# A nanobody against a helical face of a bacterial hemin receptor

The target was a bacterial hemin receptor, and the sequence used may represent a single domain of the protein.

Target sequence: MTLSTHQIDLIQSSFTSAIVASDEVAATFYARLFELDPSLRHLFKGDMYAQGIKLMQLLGVLVAGLYELESHLVPAIEGLGQRHVHYGVKPEDYGTVGQALLWALDETLGSEFTPEVRDAWTEVYGIVVQVITERVYGAQKPI

Starting nanobody (VHH): QVQLQESGGGLVQAGGSLRLSCAASGNTFDLALMGWYRQAPGKEREFVAAIFGSGSSGYADSVKGRFTISRDNAKNTVYLQMNSLKPEDTAVYYCASLLHMYWGQGTQVTVSS

Predicted complex (target, then binder):
Amino acid sequence: MTLSTHQIDLIQSSFTSAIVASDEVAATFYARLFELDPSLRHLFKGDMYAQGIKLMQLLGVLVAGLYELESHLVPAIEGLGQRHVHYGVKPEDYGTVGQALLWALDETLGSEFTPEVRDAWTEVYGIVVQVITERVYGAQKPI
Amino acid sequence: QVQLQESGGGLVQAGGSLRLSCAASGNTFDLALMGWYRQAPGKEREFVAAIFGSGSSGYADSVKGRFTISRDNAKNTVYLQMNSLKPEDTAVYYCASLLHMYWGQGTQVTVSS
Repeated sequence: MTLSTHQIDLIQSSFTSAIVASDEVAATFYARLFELDPSLRHLFKGDMYAQGIKLMQLLGVLVAGLYELESHLVPAIEGLGQRHVHYGVKPEDYGTVGQALLWALDETLGSEFTPEVRDAWTEVYGIVVQVITERVYGAQKPI
Repeated sequence: QVQLQESGGGLVQAGGSLRLSCAASGNTFDLALMGWYRQAPGKEREFVAAIFGSGSSGYADSVKGRFTISRDNAKNTVYLQMNSLKPEDTAVYYCASLLHMYWGQGTQVTVSS
């Protein structure tokens, strides 16, 4: 795991702004996600407002656990990834999700989303994808 | 499940200080991101400050440099130190669990000129 304590602080501090604007972050994220890849729409069923609330709560739990990666976060990420395989999420879909997430944070946080903050968020997202790719898709039979 | 109890509000003159406390109960995940909101009469509730269990924190622009949020994880208590108070800080201050939007009952802060 390559996150520094400074990077974790940047992520947590900027998330205090993101959670306050959580409806906007979620709406911007889904709008961008479906703009980048309309075919992903079938993976999201039900009330999109409720989906946005769940997304932001999941992000909050992830961000809160960054200091405890091996004991807490890696097992939780594995479980999430296994459920995503069950729903038909492919490894390449996580690249598109990451682009949409960074876009939504940039649009919502504005000048607070400095290059240093963006780099920190990019690193944490990369760790999530690495865990899912190696521990879930790498351990699964070919689709 | 989450219970939040604020204390420490009161009347103070402009330029003065107050320290608010929030005693919280709940599991670790419910208390992961705690904070303070406030609501002045006739206005919408607005964000003041938030803090993660790690101590990483954020503030509304209107209070940066004057207010400090902190927490004592052993006591499950969150604090808001309010310095250089202004009449526009007059409001009911609410402790909140931000990931699940649980609220306390609020404590009145009144800053007189």

Numbering runs sequentially along each chain and follows no antibody scheme. The site was mostly helical. One stretch of the target supplied Asp9, Gln12, Ser13, Phe15, Thr16, Ile19 and Val20, and another supplied Gln57, Gly60, Val61, Val63 and Ala64, followed by Tyr67 and Glu68 in a loop.

All structures and binding effects described here were predicted by computation, and none was measured. Each mutant was compared with the parent sequence, meaning the best design at that point.

## CDR2 and CDR1 at the edges of the site

The first mutant changed binder serine 54 to histidine, and predicted affinity increased. In CDR2, Ser54 had formed a hydrogen bond to target Gln12 and rested against target Tyr67. Histidine gave up the hydrogen bond but stayed against Tyr67, where its ring may have offered the tyrosine a better packing surface. His54 was carried forward.

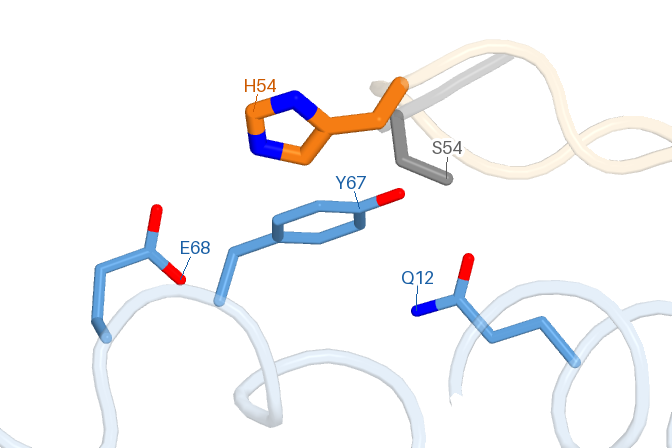
Binder serine 54 to histidine, with the old side chain in gray, the new one in orange, and target Gln12, Tyr67 and Glu68 in blue. The close-ups each come from a single predicted structure, whose polar contacts are dashed; the text goes by what most predictions agree on, which may be fewer bonds.

Changing phenylalanine 29 to tyrosine in the binder's CDR1 was favored by the calculation. In the parent sequence Phe29 only grazed target Val61, whereas Tyr29 settled against it. The edit kept the aromatic ring and added a hydroxyl, so either closer packing or greater polarity could have contributed. Tyr29 joined the parent sequence.

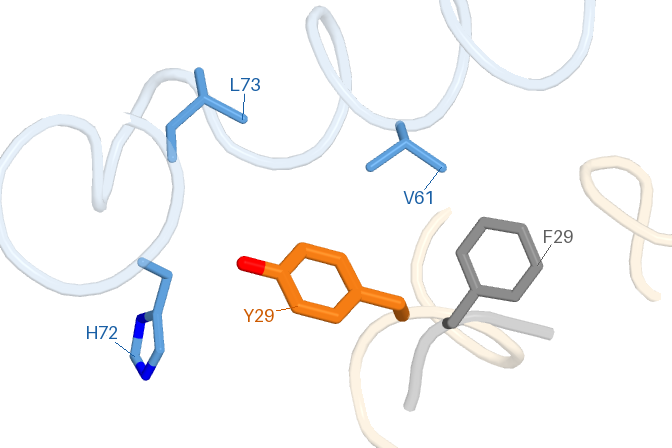
Binder phenylalanine 29 to tyrosine, beside target Val61, His72 and Leu73.

Computed binding went down sharply on changing binder serine 56 to histidine. Ser56 had hydrogen-bonded to target Asp9 while lying against target Gln12, and the mutant could not be placed reliably on the target. A small hydroxyl is a good partner for a carboxylate, and the bulkier ring probably could not fit the same space. Serine was retained.

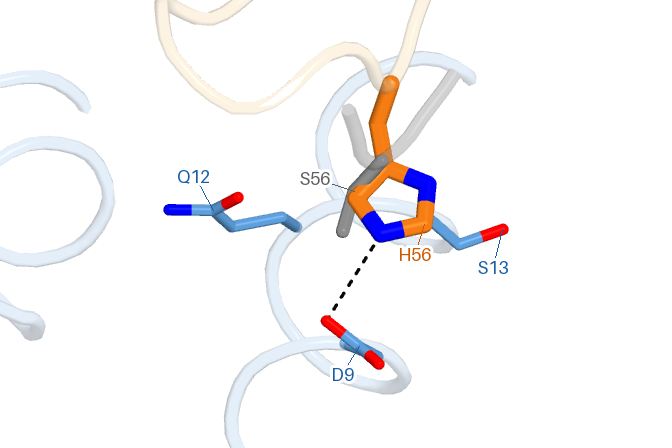
Binder serine 56 to histidine, with target Asp9, Gln12 and Ser13.

The edit of binder tyrosine 29 to aspartate left predicted affinity about the same. Tyrosine's contact with target Val61 disappeared, and aspartate found no lasting partner. This suggested that the Val61 contact was dispensable, and that polarity might explain tyrosine's advantage over phenylalanine better than packing did. The parent sequence kept Tyr29.

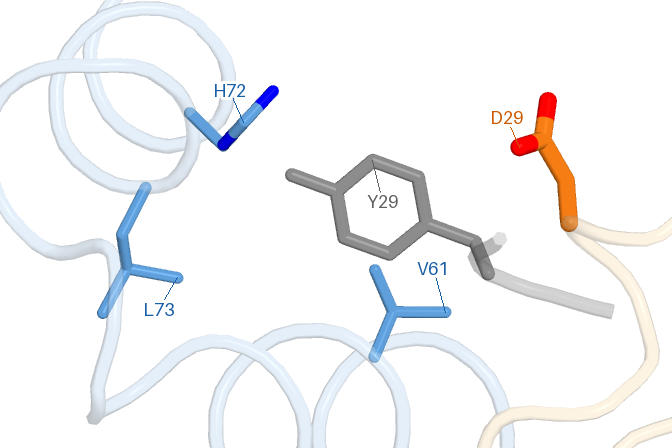
Binder tyrosine 29 to aspartate, near target Val61, His72 and Leu73.

## The nonpolar patch at target Phe15 and Ile19

In the binder's CDR3, leucine 98 to tyrosine was strongly disfavored by the calculation. Leu98 had made only light contact with target Ile19, yet the mutant had no dependable bound arrangement. So slight a contact did not explain the size of the loss, although a rigid ring may have been hard to accommodate within the loop. The edit was dropped.

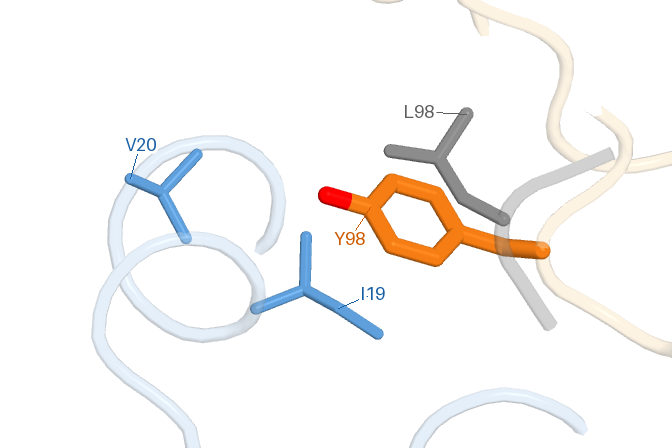
Binder leucine 98 to tyrosine, overlaid on the parent's pose beside target Ile19 and Val20.

Predicted affinity was far lower after changing binder leucine 33 to proline. This CDR1 leucine had nestled against target Phe15 and Ile19, and with proline no convincing complex emerged. Proline has less reach and restricts the backbone, so it may have both uncovered the hydrophobic patch and distorted the binder. Leu33 stayed.

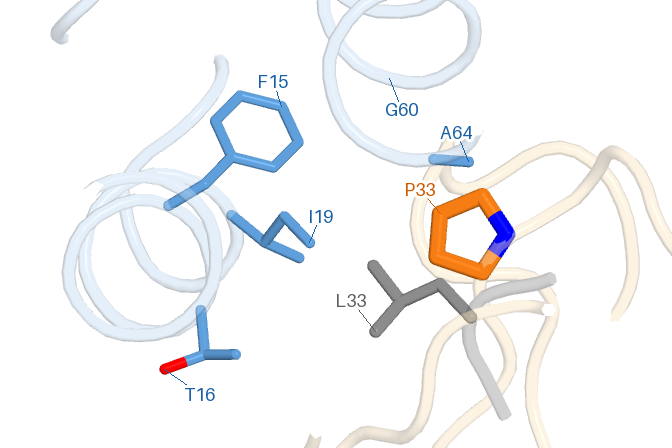
Binder leucine 33 to proline, with target Phe15, Thr16, Ile19, Gly60 and Ala64.

## CDR2 and CDR3 across the helical face

Computed binding went up when binder glycine 53 was changed to serine. Neither residue made a persistent contact with the target, so the contacts offered no explanation. One possibility was that replacing a flexible glycine steadied CDR2 between Phe52 and His54, which both met the target. Ser53 was carried forward alongside His54 and Tyr29.

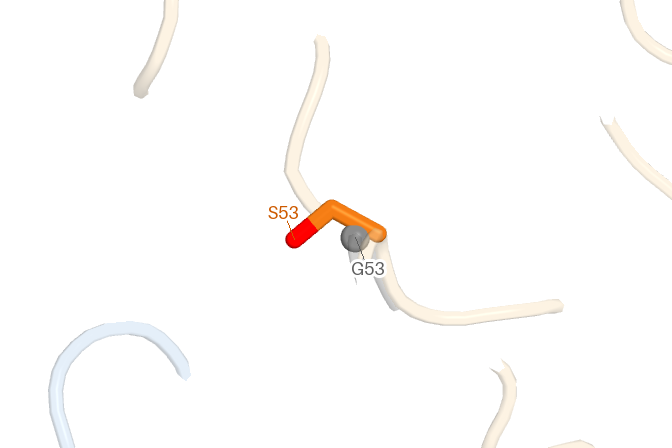
Binder glycine 53 to serine, with no target residue close enough to be drawn.

The edit of binder phenylalanine 52 to leucine was expected to hurt binding greatly. Phe52 had bridged the two helical stretches, touching target Gln12, Phe15 and Thr16 on one side and Val63 and Ala64 on the other. With leucine, the nanobody's position became uncertain. Hydrophobicity alone was apparently insufficient where a broad, flat ring had spanned the site, and Phe52 was kept.

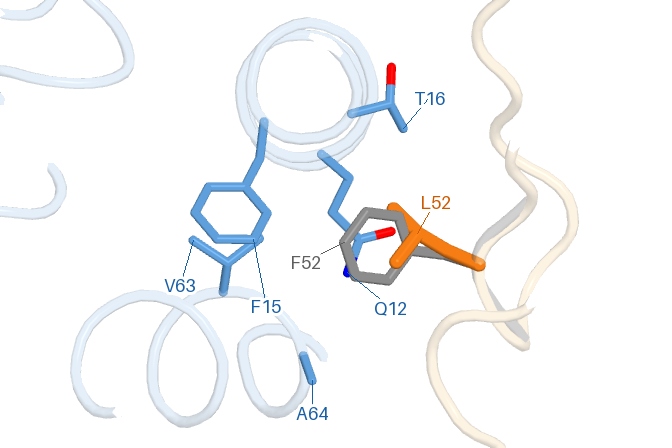
Binder phenylalanine 52 to leucine, overlaid on the parent's pose among target Gln12, Phe15, Thr16, Val63 and Ala64.

Changing binder histidine 54 to asparagine decreased predicted affinity steeply. His54 had leaned on target Tyr67, while the mutant yielded no trustworthy placement. Asparagine can mimic some of histidine's hydrogen bonding but has no ring, which pointed to ring packing as the useful feature. The parent sequence was unchanged.

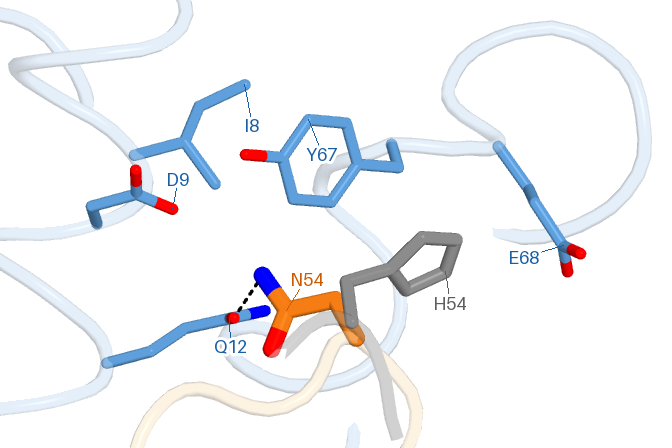
Binder histidine 54 to asparagine, with target Ile8, Asp9, Gln12, Tyr67 and Glu68.

The calculation heavily disfavored leucine 99 to phenylalanine in the binder's CDR3. Leu99 had sat over target Gly60, where the absence of a side chain lets a partner approach the helix backbone. The mutant had no well-defined binding mode, perhaps because the larger, stiffer ring could not sit so close. Leu99 remained.

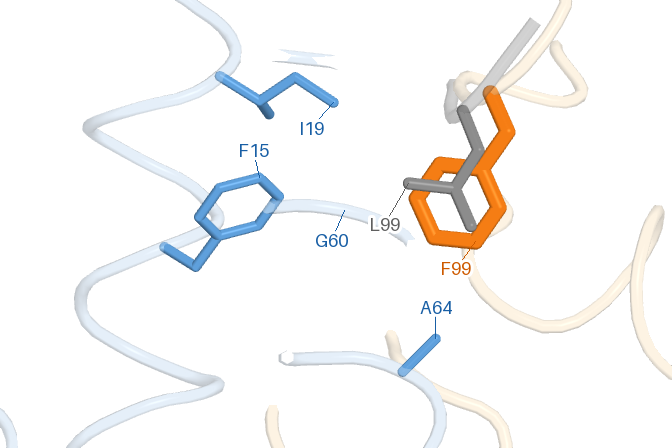
Binder leucine 99 to phenylalanine, overlaid on the parent's pose near target Phe15, Ile19, Gly60 and Ala64.

With binder histidine 54 changed to valine, computed binding went far down. The parent's contact with target Tyr67 gave way to a model too uncertain to interpret. Serine, asparagine and now valine had all fared worse than histidine, consistent with a preference for its ring over smaller side chains, whether polar or nonpolar. His54 was retained.

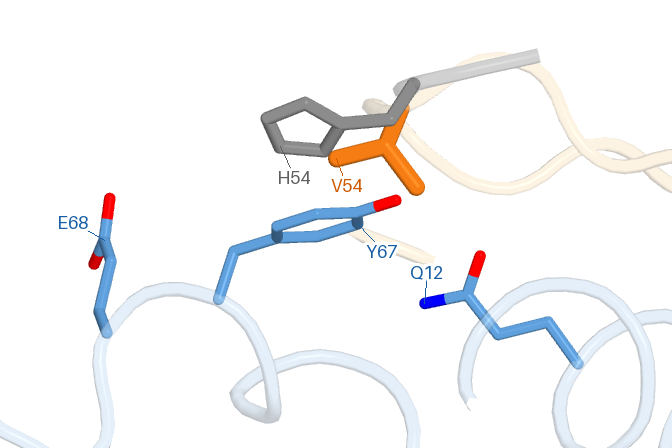
Binder histidine 54 to valine, beside target Gln12, Tyr67 and Glu68.

Binder leucine 98 to phenylalanine gave much lower predicted affinity. In the current parent sequence Leu98 lay firmly against target Ile19, but phenylalanine only brushed it despite being larger. Since tyrosine had also been disfavored here, the likely difficulty was the aromatic shape they share. The edit was not kept.

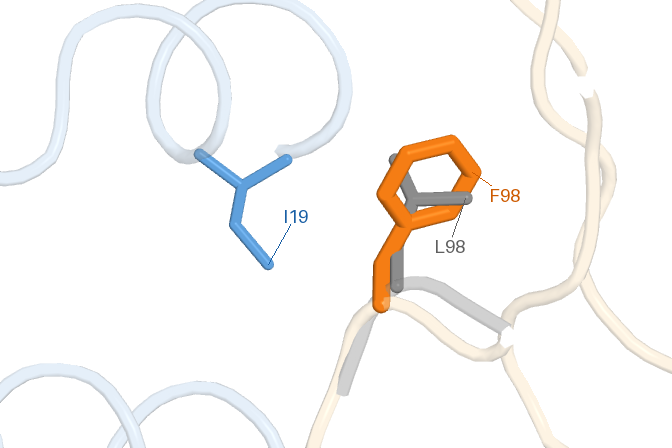
Binder leucine 98 to phenylalanine, next to target Ile19.

## CDR1 along the two helices

Changing binder alanine 32 to proline was expected to hurt considerably. Pro32 made fuller contact with target Ala64 than alanine's glancing touch, but binder Tyr29 came away from target Val61. Losing that contact had been harmless in the aspartate mutant, so it was more plausibly a sign of a reshaped CDR1 than the cause of the decline. Ala32 stayed.

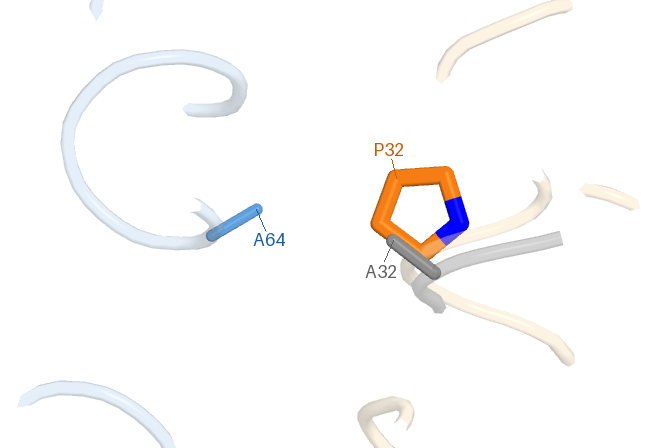
Binder alanine 32 to proline, next to target Ala64.

Predicted affinity decreased sharply for binder leucine 33 to lysine. Leucine had covered target Phe15 and Ile19, and no credible bound structure was found with lysine. Burying a charge against these nonpolar residues would probably be costly. Like the proline mutant, this argued for leucine's hydrophobic bulk, and Leu33 was kept.

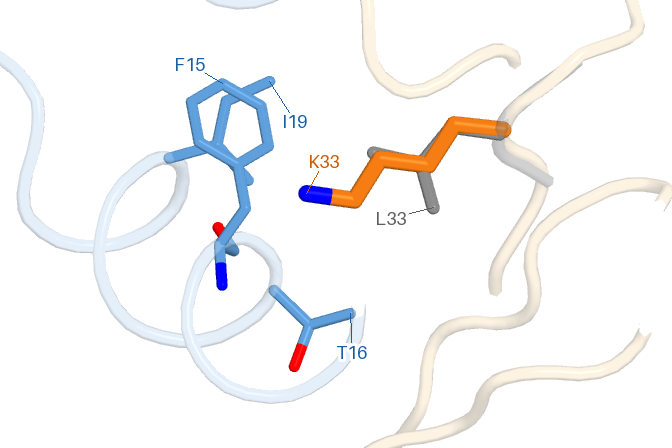
Binder leucine 33 to lysine, overlaid on the parent's pose with target Phe15, Thr16 and Ile19.

Reverting binder tyrosine 29 to phenylalanine was strongly disfavored by the calculation. Phe29 kept the contact with target Val61 and also reached target His72, but the backbone hydrogen bond from binder Ser57 to target Ser13 was lost. The more hydrophobic ring may have drawn the nanobody into a position that suited CDR2 less well. That reading also fitted the similar results of the more polar tyrosine and aspartate. Tyr29 was retained.

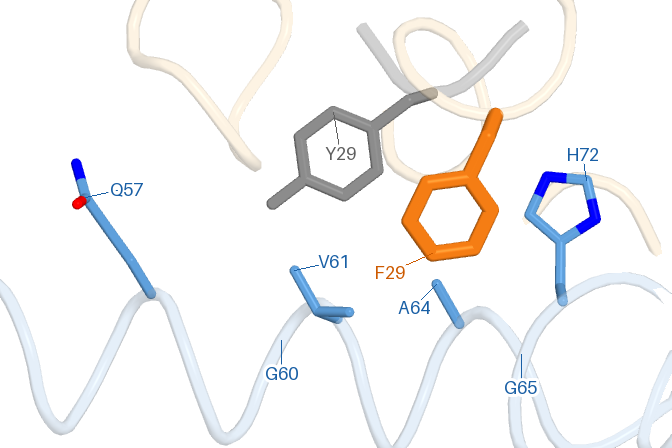
Binder tyrosine 29 to phenylalanine, with target Gln57, Gly60, Val61, Ala64, Gly65 and His72.

## The interface as a whole

The best design combined serine 54 to histidine, phenylalanine 29 to tyrosine and glycine 53 to serine. Its predicted affinity was far higher than that of the starting nanobody, and its interface was modelled with confidence.

Final sequence: QVQLQESGGGLVQAGGSLRLSCAASGNTYDLALMGWYRQAPGKEREFVAAIFSHGSSGYADSVKGRFTISRDNAKNTVYLQMNSLKPEDTAVYYCASLLHMYWGQGTQVTVSS

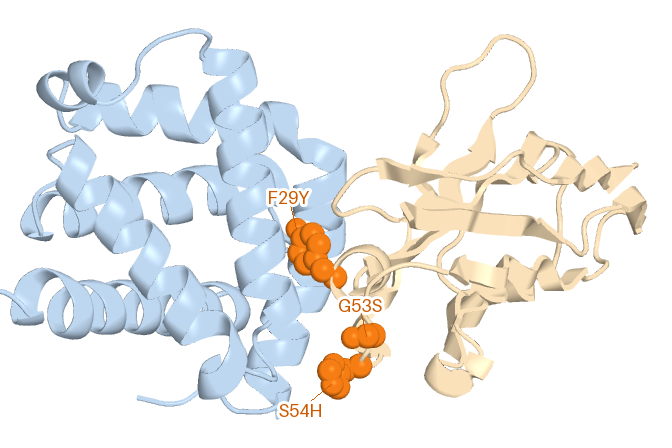
The whole final complex, with the target in pale blue, the binder in pale orange and the side chains that differ from the start as orange spheres.

The predictions favored a closely fitted hydrophobic center: aromatic binder Phe52 spanning the helices, and binder leucines at 33 against target Phe15 and Ile19, at 98 against Ile19, and at 99 over Gly60. Binder Phe47 and Ala50 met target Val20 and Thr16, respectively, but were never varied.

Around that center, the calculation preferred more polar binder residues: histidine at 54 against target Tyr67, and a small serine at 56 hydrogen-bonding to target Asp9 and Gln12, beside the backbone bond from binder Ser57 to target Ser13. Serine was favored over glycine at binder position 53 without any steady contact, and position 29 accepted tyrosine or aspartate.

The binder edits to avoid, on these predictions, were aromatic rings at 98 or 99, proline at 32 or 33, lysine at 33, smaller side chains at 52 or 54, histidine at 56 and phenylalanine at 29.